The target is a NUDIX domain protein from the Microgenomates group.

Target sequence: MSISLNANAAILKGKKILVTREKNRKLYLLPGGGIKKDEDPQQALIRELHEELGIKIDNKNLESLGKFSAPKVGRKTERETQVFIVKKWSGEILPQGEVEAIEWINSNNLSLSLEWILKHLVIPKLREKGIIY

Starting binder, a minibinder of 94 residues: MEEEVYKKYELPEDLRRAVRRLARLLKDGEVLRELYEMLKKYPDDDDKRAEEAKRIIRKYVKNPKKIIDIIEDDEDGALSALYVLYEIYKRRRR

Structure prediction before any mutation:
Amino acid sequence: MSISLNANAAILKGKKILVTREKNRKLYLLPGGGIKKDEDPQQALIRELHEELGIKIDNKNLESLGKFSAPKVGRKTERETQVFIVKKWSGEILPQGEVEAIEWINSNNLSLSLEWILKHLVIPKLREKGIIY
Amino acid sequence: MEEEVYKKYELPEDLRRAVRRLARLLKDGEVLRELYEMLKKYPDDDDKRAEEAKRIIRKYVKNPKKIIDIIEDDEDGALSALYVLYEIYKRRRR
Repeated sequence: MSISLNANAAILKGKKILVTREKNRKLYLLPGGGIKKDEDPQQALIRELHEELGIKIDNKNLESLGKFSAPKVGRKTERETQVFIVKKWSGEILPQGEVEAIEWINSNNLSLSLEWILKHLVIPKLREKGIIY
Repeated sequence: MEEEVYKKYELPEDLRRAVRRLARLLKDGEVLRELYEMLKKYPDDDDKRAEEAKRIIRKYVKNPKKIIDIIEDDEDGALSALYVLYEIYKRRRR
């Protein structure tokens, strides 16, 4: 059994989070990506957010929301992501690289098709904590 | 029967609801089996799993649109639910 380790960000503006959609895909997801073997989750996230959105984030501004896993149904590799809340960054958020679109959402605007961990685990936890509506 | 499968996979309630929804839309055991075998063939290839699932649904299901929409709205959840649904179907036939 293998584990795919990821780091993703719940970037906040008001009571909304940023979600991204990649080229040739329908689903929106939290920005971030895979953790390389020589990185910790924070390093991976900082690198990915720069690549995907062009922003710089100070490590002290990463607050862990927790680790989340998708159910292992018919799969060989377990997906696990560490999600960080991000309230401060420098630079303008601009979709870059594989990112084609961005949206600011709360739980009331869920017309978008969302990746499973985001939809079923992260958004409910953020709503429970009063971080988004 | 279905509760044994839900327990086996530690299925959260949202996925249990998805299983029940898809069970009402897709009752053909042979189509369920083909989906199950395809998902086993591509256990970690998300793009291939999704494309093959939709191809199978379009080919063999009379009213495929609603099932396709469910897959496109929650890809991993829908495919997981279909896998579980065949596990339930298989157990009922034993």

All structures and outcomes described here are computational predictions, and none has been tested experimentally.

Computationally, the binder carrying D73N and R91A binds comparably to the starting design, which remains the incumbent, or best design so far. In the binder's fifth helix, D73 forms a salt bridge with the target's K119, whereas the neutral N73 only grazes that lysine and the nearby S113 and L114. Position 91 makes no lasting contact as either arginine or alanine. The salt bridge therefore appears dispensable.

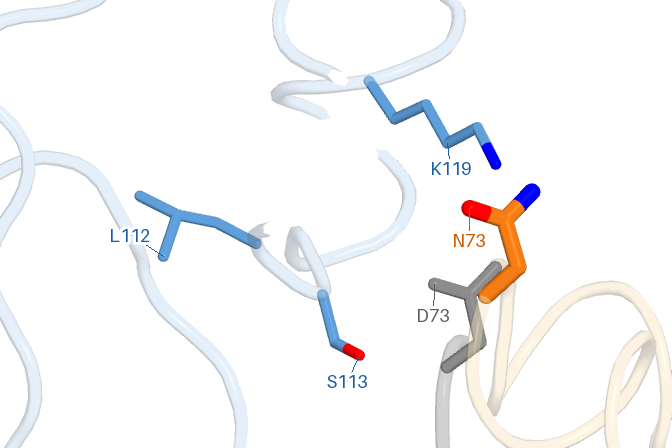
D73N is shown with target residues L112, S113 and K119, with the old side chain in gray, the new one in orange and the target's residues in blue. Only one of the repeated predictions is pictured each time, with dashes for its possible hydrogen bonds; a bond that most other predictions lack is treated as absent in the text.

Against the target, the variant with D44N and E72K is predicted to perform worse than the incumbent. The binder's loop residue D44 rests against the target's K76 and T77, hydrogen bonding to both backbones and to the threonine side chain, while E72 in the fifth helix pairs with the target's K26. The variant cannot be placed reliably on the target. Removing one negative charge and reversing another plausibly suits these basic surroundings poorly, although the two effects cannot be separated.

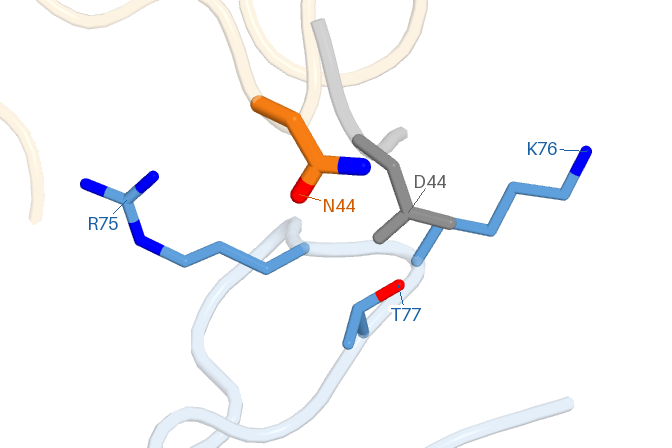
D44N is shown with target residues R75, K76 and T77.

With D14A, D74E and D76V installed, the design is expected to be a superior binder, and it becomes the incumbent. In the second helix, A14 still lies against the target's H120 but gives up the aspartate's hydrogen bond. The longer E74, in the fifth helix, retains its own hydrogen bond to H120 and adds a salt bridge to the target's K119. In the sixth helix, V76 surrenders salt bridges to the target's R75 and R79 and packing against W116, merely brushing R75; the binder's R49 also stops packing against R75. The glutamate's extra reach may help, but no edit can be credited individually.

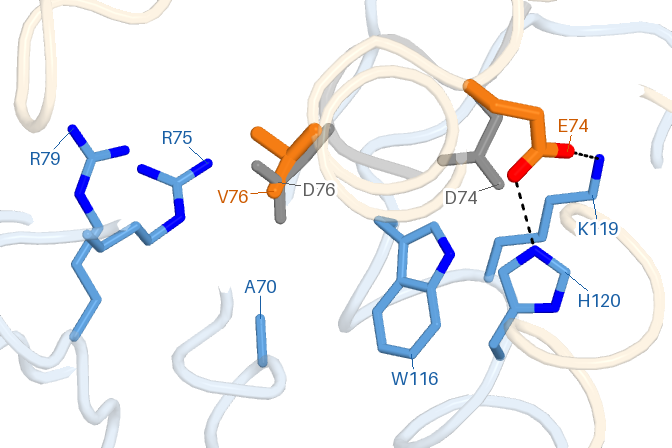
D74E and D76V are shown with target residues A70, R75, R79, W116, K119 and H120.

The variant combining L15A, D44L and R49F is predicted to bind far less strongly than the incumbent. In that design, L15 of the second helix packs against the target's P71, and R49 of the fourth helix hydrogen bonds to the backbone of the target's G74. Alanine offers less nonpolar surface, and neither leucine nor phenylalanine can replace the side-chain hydrogen bonds of the binder's D44 and R49. Any of these losses could explain why no dependable arrangement of the complex emerges.

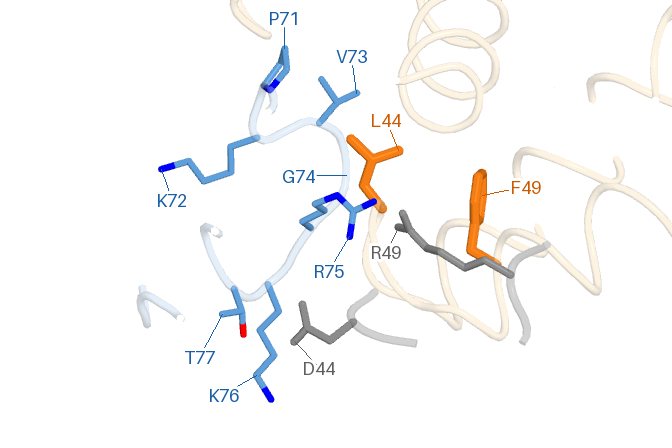
D44L and R49F, overlaid on the incumbent's pose, are shown with target residues P71 through T77.

In the calculations, the binder carrying D44E, D47P and S80A compares very unfavorably with the incumbent. Its position on the target is uncertain. Glutamate preserves the charge at position 44 but may overshoot the hydrogen-bonding geometry. Proline removes the salt bridge from D47 to the target's R25 and could distort the binder's fourth helix. S80A removes a hydroxyl from a sixth-helix residue that touches the target's V73. The combined result leaves each contribution unresolved.

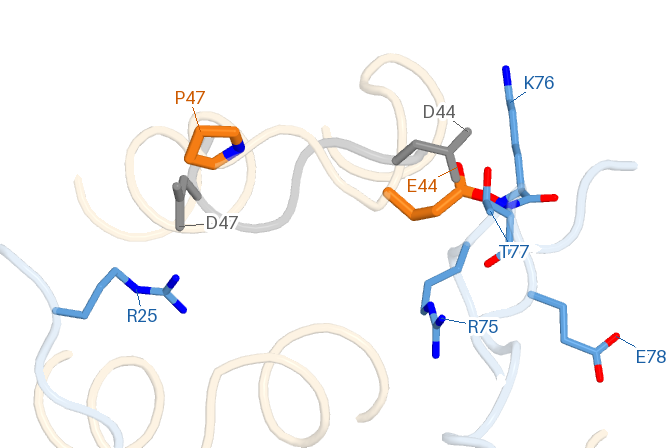
D44E and D47P are shown with target residues R25, R75, K76, T77 and E78.

The variant with P12R, E75Q and S80D is modelled as performing worse against the target than the incumbent. The binder's loop residue P12 packs against the target's P71 and W116, its E75 lightly touches the target's L27, and its S80 meets the target's V73. No trustworthy binding mode is found after the edits. Introducing charges at positions 12 and 80, both facing nonpolar side chains, is a plausible cause.

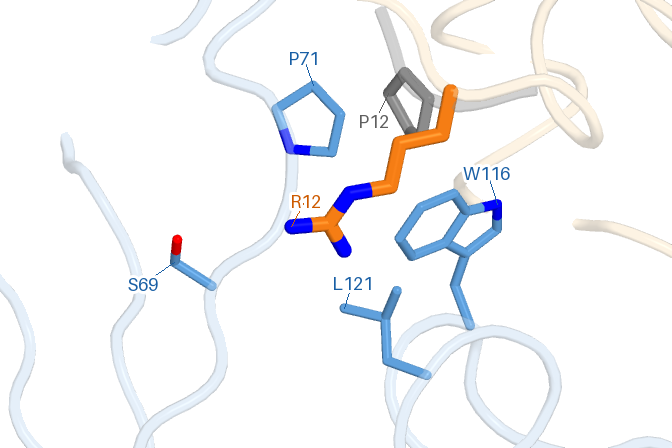
P12R is shown with target residues S69, P71, W116 and L121.

Installing R21E and P43V yields a superior binder in the prediction, and both edits are carried forward. Position 21, in the second helix, has no persistent target contact before or after. V43 packs against the target's R75 and K76 as the proline did, but the neighboring D44 gains a salt bridge to R75. Meanwhile, the binder's P12 and S80 lose their packing against the target's P71 and V73, respectively. A less constrained loop may position D44 better, or the more negative overall charge may suit this basic site.

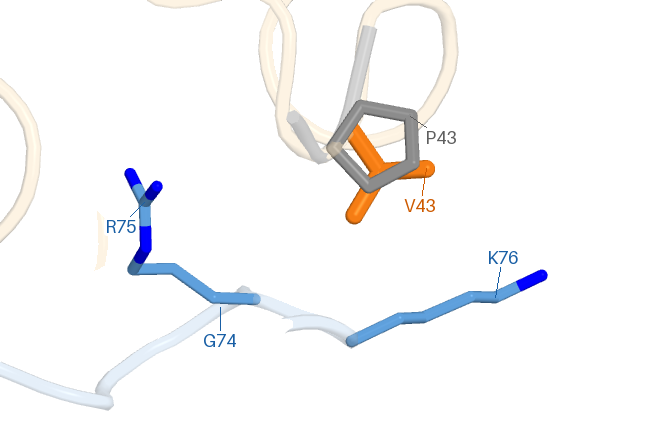
P43V is shown with target residues G74, R75 and K76.

When binding is computed for the R94Q variant, it binds about as strongly as the incumbent, and the edit is not retained. The binder's C-terminal residue has no stable contact with the target in either form, so its charge seems to matter little.

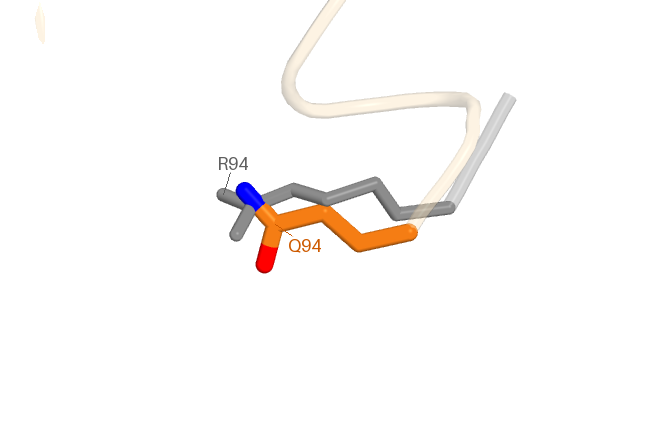
R94Q is shown with no target residue close enough to be drawn.

Computationally, the binder carrying R49S binds unfavorably compared with the incumbent. R49 donates a hydrogen bond to the backbone of the target's G74, despite lying near the similarly charged R75. The short serine makes no sustained contact. This single edit suggests that reaching the target's backbone is worth more than relieving the possible repulsion.

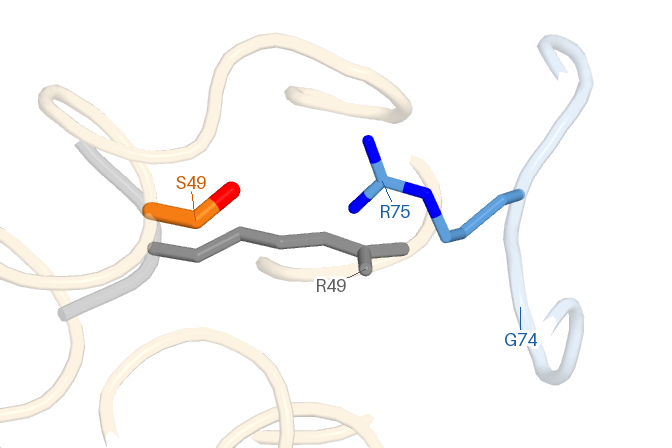
R49S is shown with target residues G74 and R75.

Against the target, the L15F variant is predicted to perform far worse than the incumbent. Leucine packs against the target's P71, whereas phenylalanine leaves the complex without a well-defined arrangement. Since both are hydrophobic, the likely difficulty is shape: a rigid aromatic ring may not fit this space.

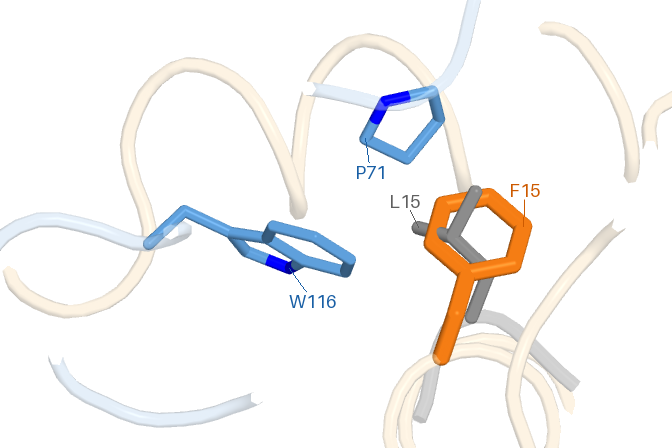
L15F is shown with target residues P71 and W116.

With A14H, D46Y and V84M installed, the design is expected to be a greatly inferior binder. In the incumbent, A14 lies against the target's H120, D46 in the fourth helix pairs with the target's R75, and V84 in the sixth helix packs against the target's V73. The variant has no convincing placement. All three side chains grow and one salt-bridging charge disappears, so crowding and lost attraction are both possible explanations.

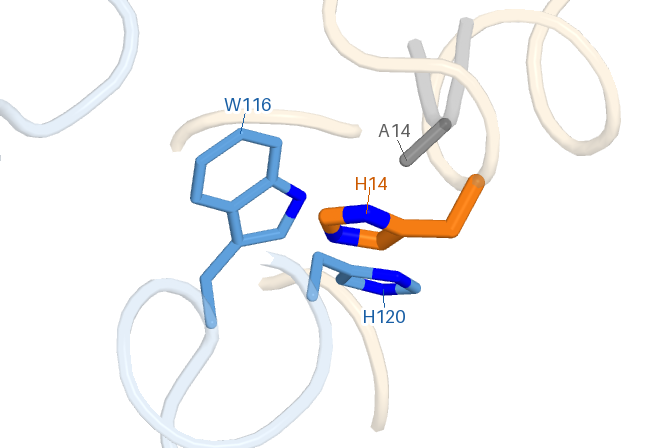
A14H, overlaid on the incumbent's pose, is shown with target residues W116 and H120.

Assessed on its own, S80A gives a variant predicted to bind more strongly than the incumbent, which it replaces. Serine and alanine both make only glancing contact with the target's P71 and V73, so the contacts do not explain the gain. Alanine favors helices and avoids placing a hydroxyl beside nonpolar groups, either of which could help. The earlier setback involving S80A thus probably arose from D44E, D47P or both.

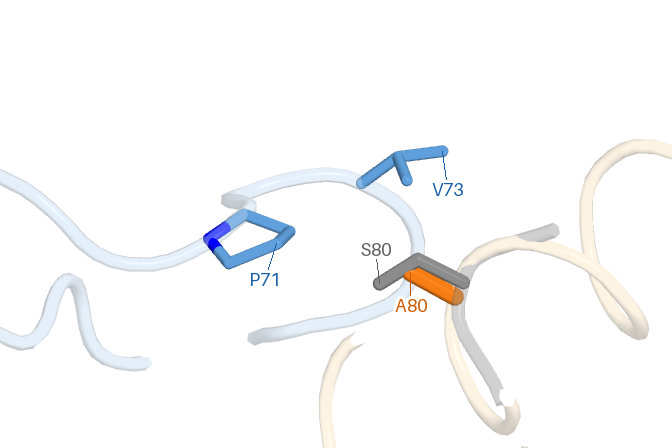
S80A is shown with target residues P71 and V73.

In the calculations, the binder carrying E10K, L15V and D73N compares favorably with the incumbent and succeeds it. Loop position 10 has no regular target contact in either form. L15 by now only skims the target's P71 and V73, whereas V15 packs against P71. D73, which here pairs with the target's K26 and hydrogen bonds to S113, becomes an asparagine that just brushes K119. Elsewhere, the binder's L11 gains packing against the target's V73, and its E75 hydrogen bonds to the backbone of W116 while approaching the like-charged E115. The compact valine may let the surfaces settle together, although its effect is not isolated.

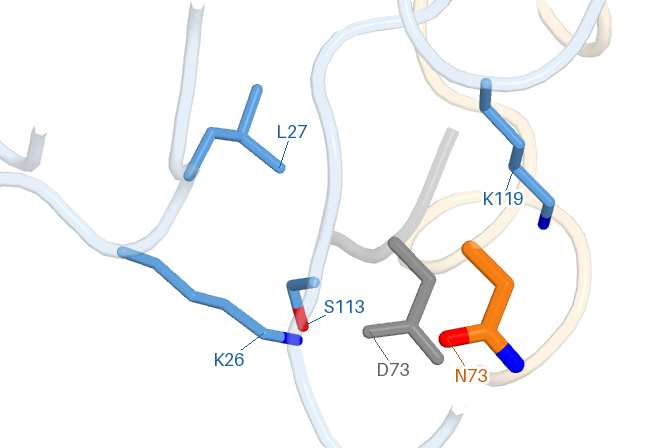
D73N is shown with target residues K26, L27, S113 and K119.

The variant with Y9W and A80M is modelled as performing far worse against the target than the incumbent. In the first helix, W9 packs against the target's V73 as tyrosine did, and M80 engages the target's P71, V73 and W116 more fully than alanine. The binder's P12, E72 and N73 also gain contacts with the target's P71, K26 and S113, respectively, and its E75 moves away from E115. However, the binder's L11 and V15 lose their packing against V73 and P71. The larger side chains may displace better-fitting neighbors, so new contacts need not signal improvement.

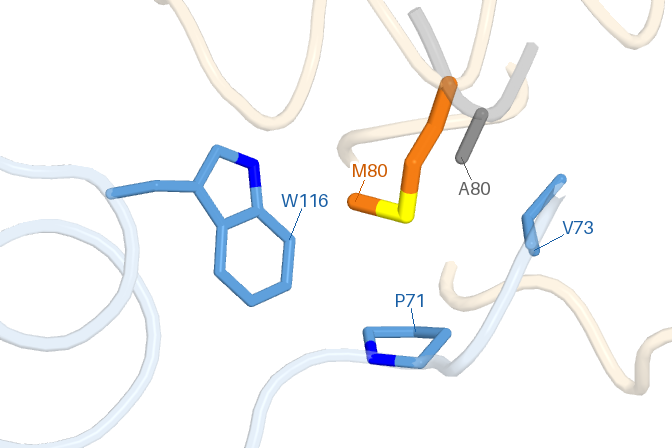
A80M is shown with target residues P71, V73 and W116.

With Y9M installed, the design is expected to be a much poorer binder than the incumbent. Tyrosine packs against the target's V73, while the methionine variant cannot be positioned with confidence. A flexible chain apparently cannot replace the flat ring, and the preceding variant offers no evidence that a larger ring helps.

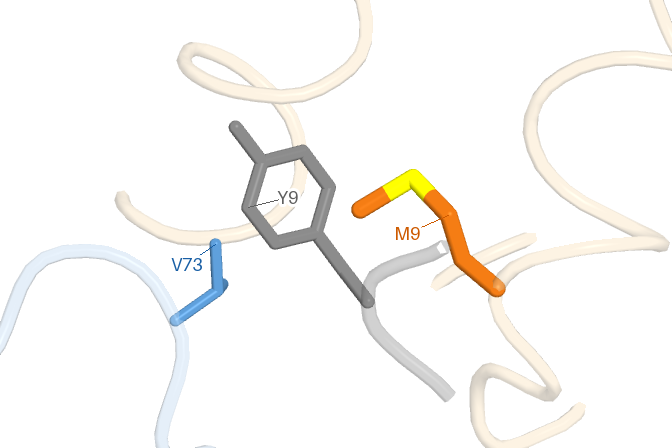
Y9M, overlaid on the incumbent's pose, is shown with target residue V73.

The variant combining P12L and N73F is predicted to bind far less strongly than the incumbent. The binder's P12 rests on the target's W116, and its N73 makes marginal contact with the target's K119. After the edits, no reliable complex emerges. Leucine may disturb both the loop's shape and its fit against tryptophan, though the bulky F73 could also contribute.

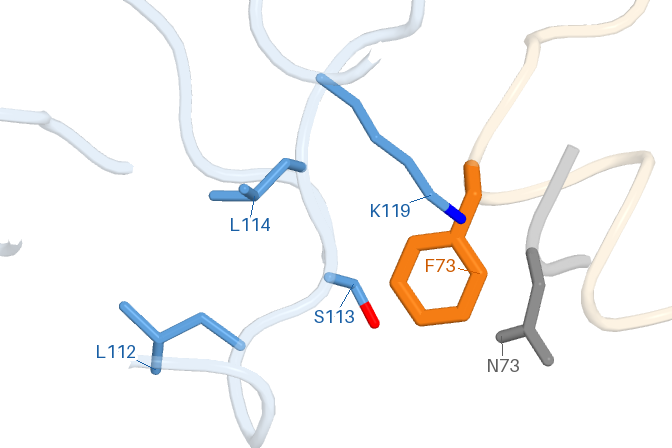
N73F, overlaid on the incumbent's pose, is shown with target residues L112, S113, L114 and K119.

Computationally, the binder carrying R17H, E72S and V84W binds very unfavorably compared with the incumbent. R17, in the second helix, and E72 only graze the target's H120 and K26, respectively, while V84 packs against the target's V73. None of the replacements holds a contact. The binder's Y9 and L11 also lose V73, and its D44 loses the salt bridge to the target's R75. These wider losses suggest that tryptophan crowds the packing around V73, although the other edits cannot be excluded.

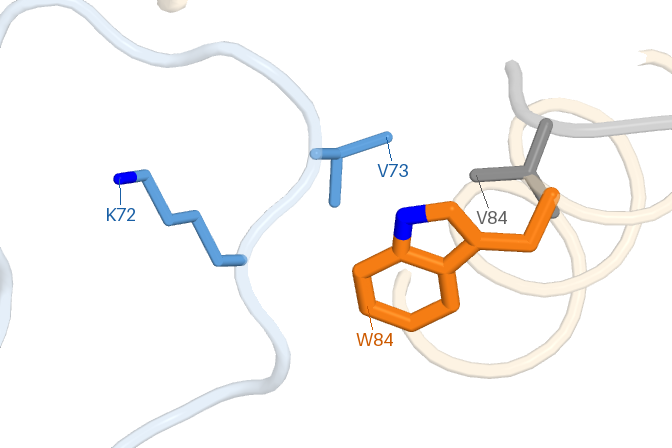
V84W is shown with target residues K72 and V73.

Against the target, the N73M variant is predicted to perform on par with the incumbent and is not adopted. Asparagine lightly touches the target's K119, and methionine is similarly peripheral to S113 and K119. This position appears to tolerate quite different side chains.

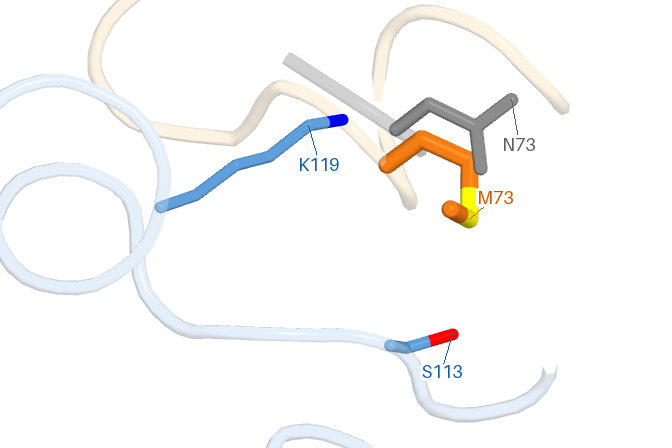
N73M is shown with target residues S113 and K119.

The best design overall carries E10K, A14 in place of aspartate, L15V, R21E, P43V, D73N, D74E, D76V and S80A. It is predicted to bind far better than the starting design, with a confidently modelled interface.

Final binder sequence: MEEEVYKKYKLPEAVRRAVRELARLLKDGEVLRELYEMLKKYVDDDDKRAEEAKRIIRKYVKNPKKIIDIIENEEVGALAALYVLYEIYKRRRR

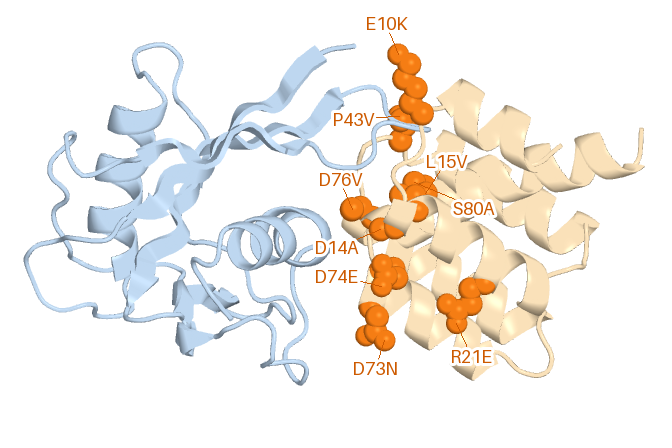
The whole final complex is shown with the target in pale blue, the binder in pale orange and the side chains that differ from the start as orange spheres.

Taken together, the predictions favor closely fitted nonpolar packing around the target's P71, V73 and W116. The binder's Y9, L11, Y83 and V84 surround V73, its V15 and V76 meet P71, and its P12, A14 and V76 lie against W116. The preferred side chains are tyrosine at position 9, proline at 12, compact aliphatic residues at 15 and 84, and alanine at 14 and 80. Single edits support the choices at 9 and 80 and argue against phenylalanine at 15; the remainder rest on combined edits.

Around this patch, the predictions favor acidic side chains facing the target's basic residues: binder D44 and D46 toward R75, D46 also toward R79, D47 toward R25, and E74 toward K119 and H120. Hydrogen bonds to the target's backbone complete the interface, from binder D44 to K76 and T77, R49 to G74, and E75 to W116. Every variant that replaces D44 fares worse, though always alongside other edits, while positions 73, 91 and 94 appear more permissive. The changes to avoid, on these predictions, are added bulk or charge in the nonpolar patch, loss of the tyrosine at 9, and removal of the side chains at 44 and 49 that reach the target's backbone.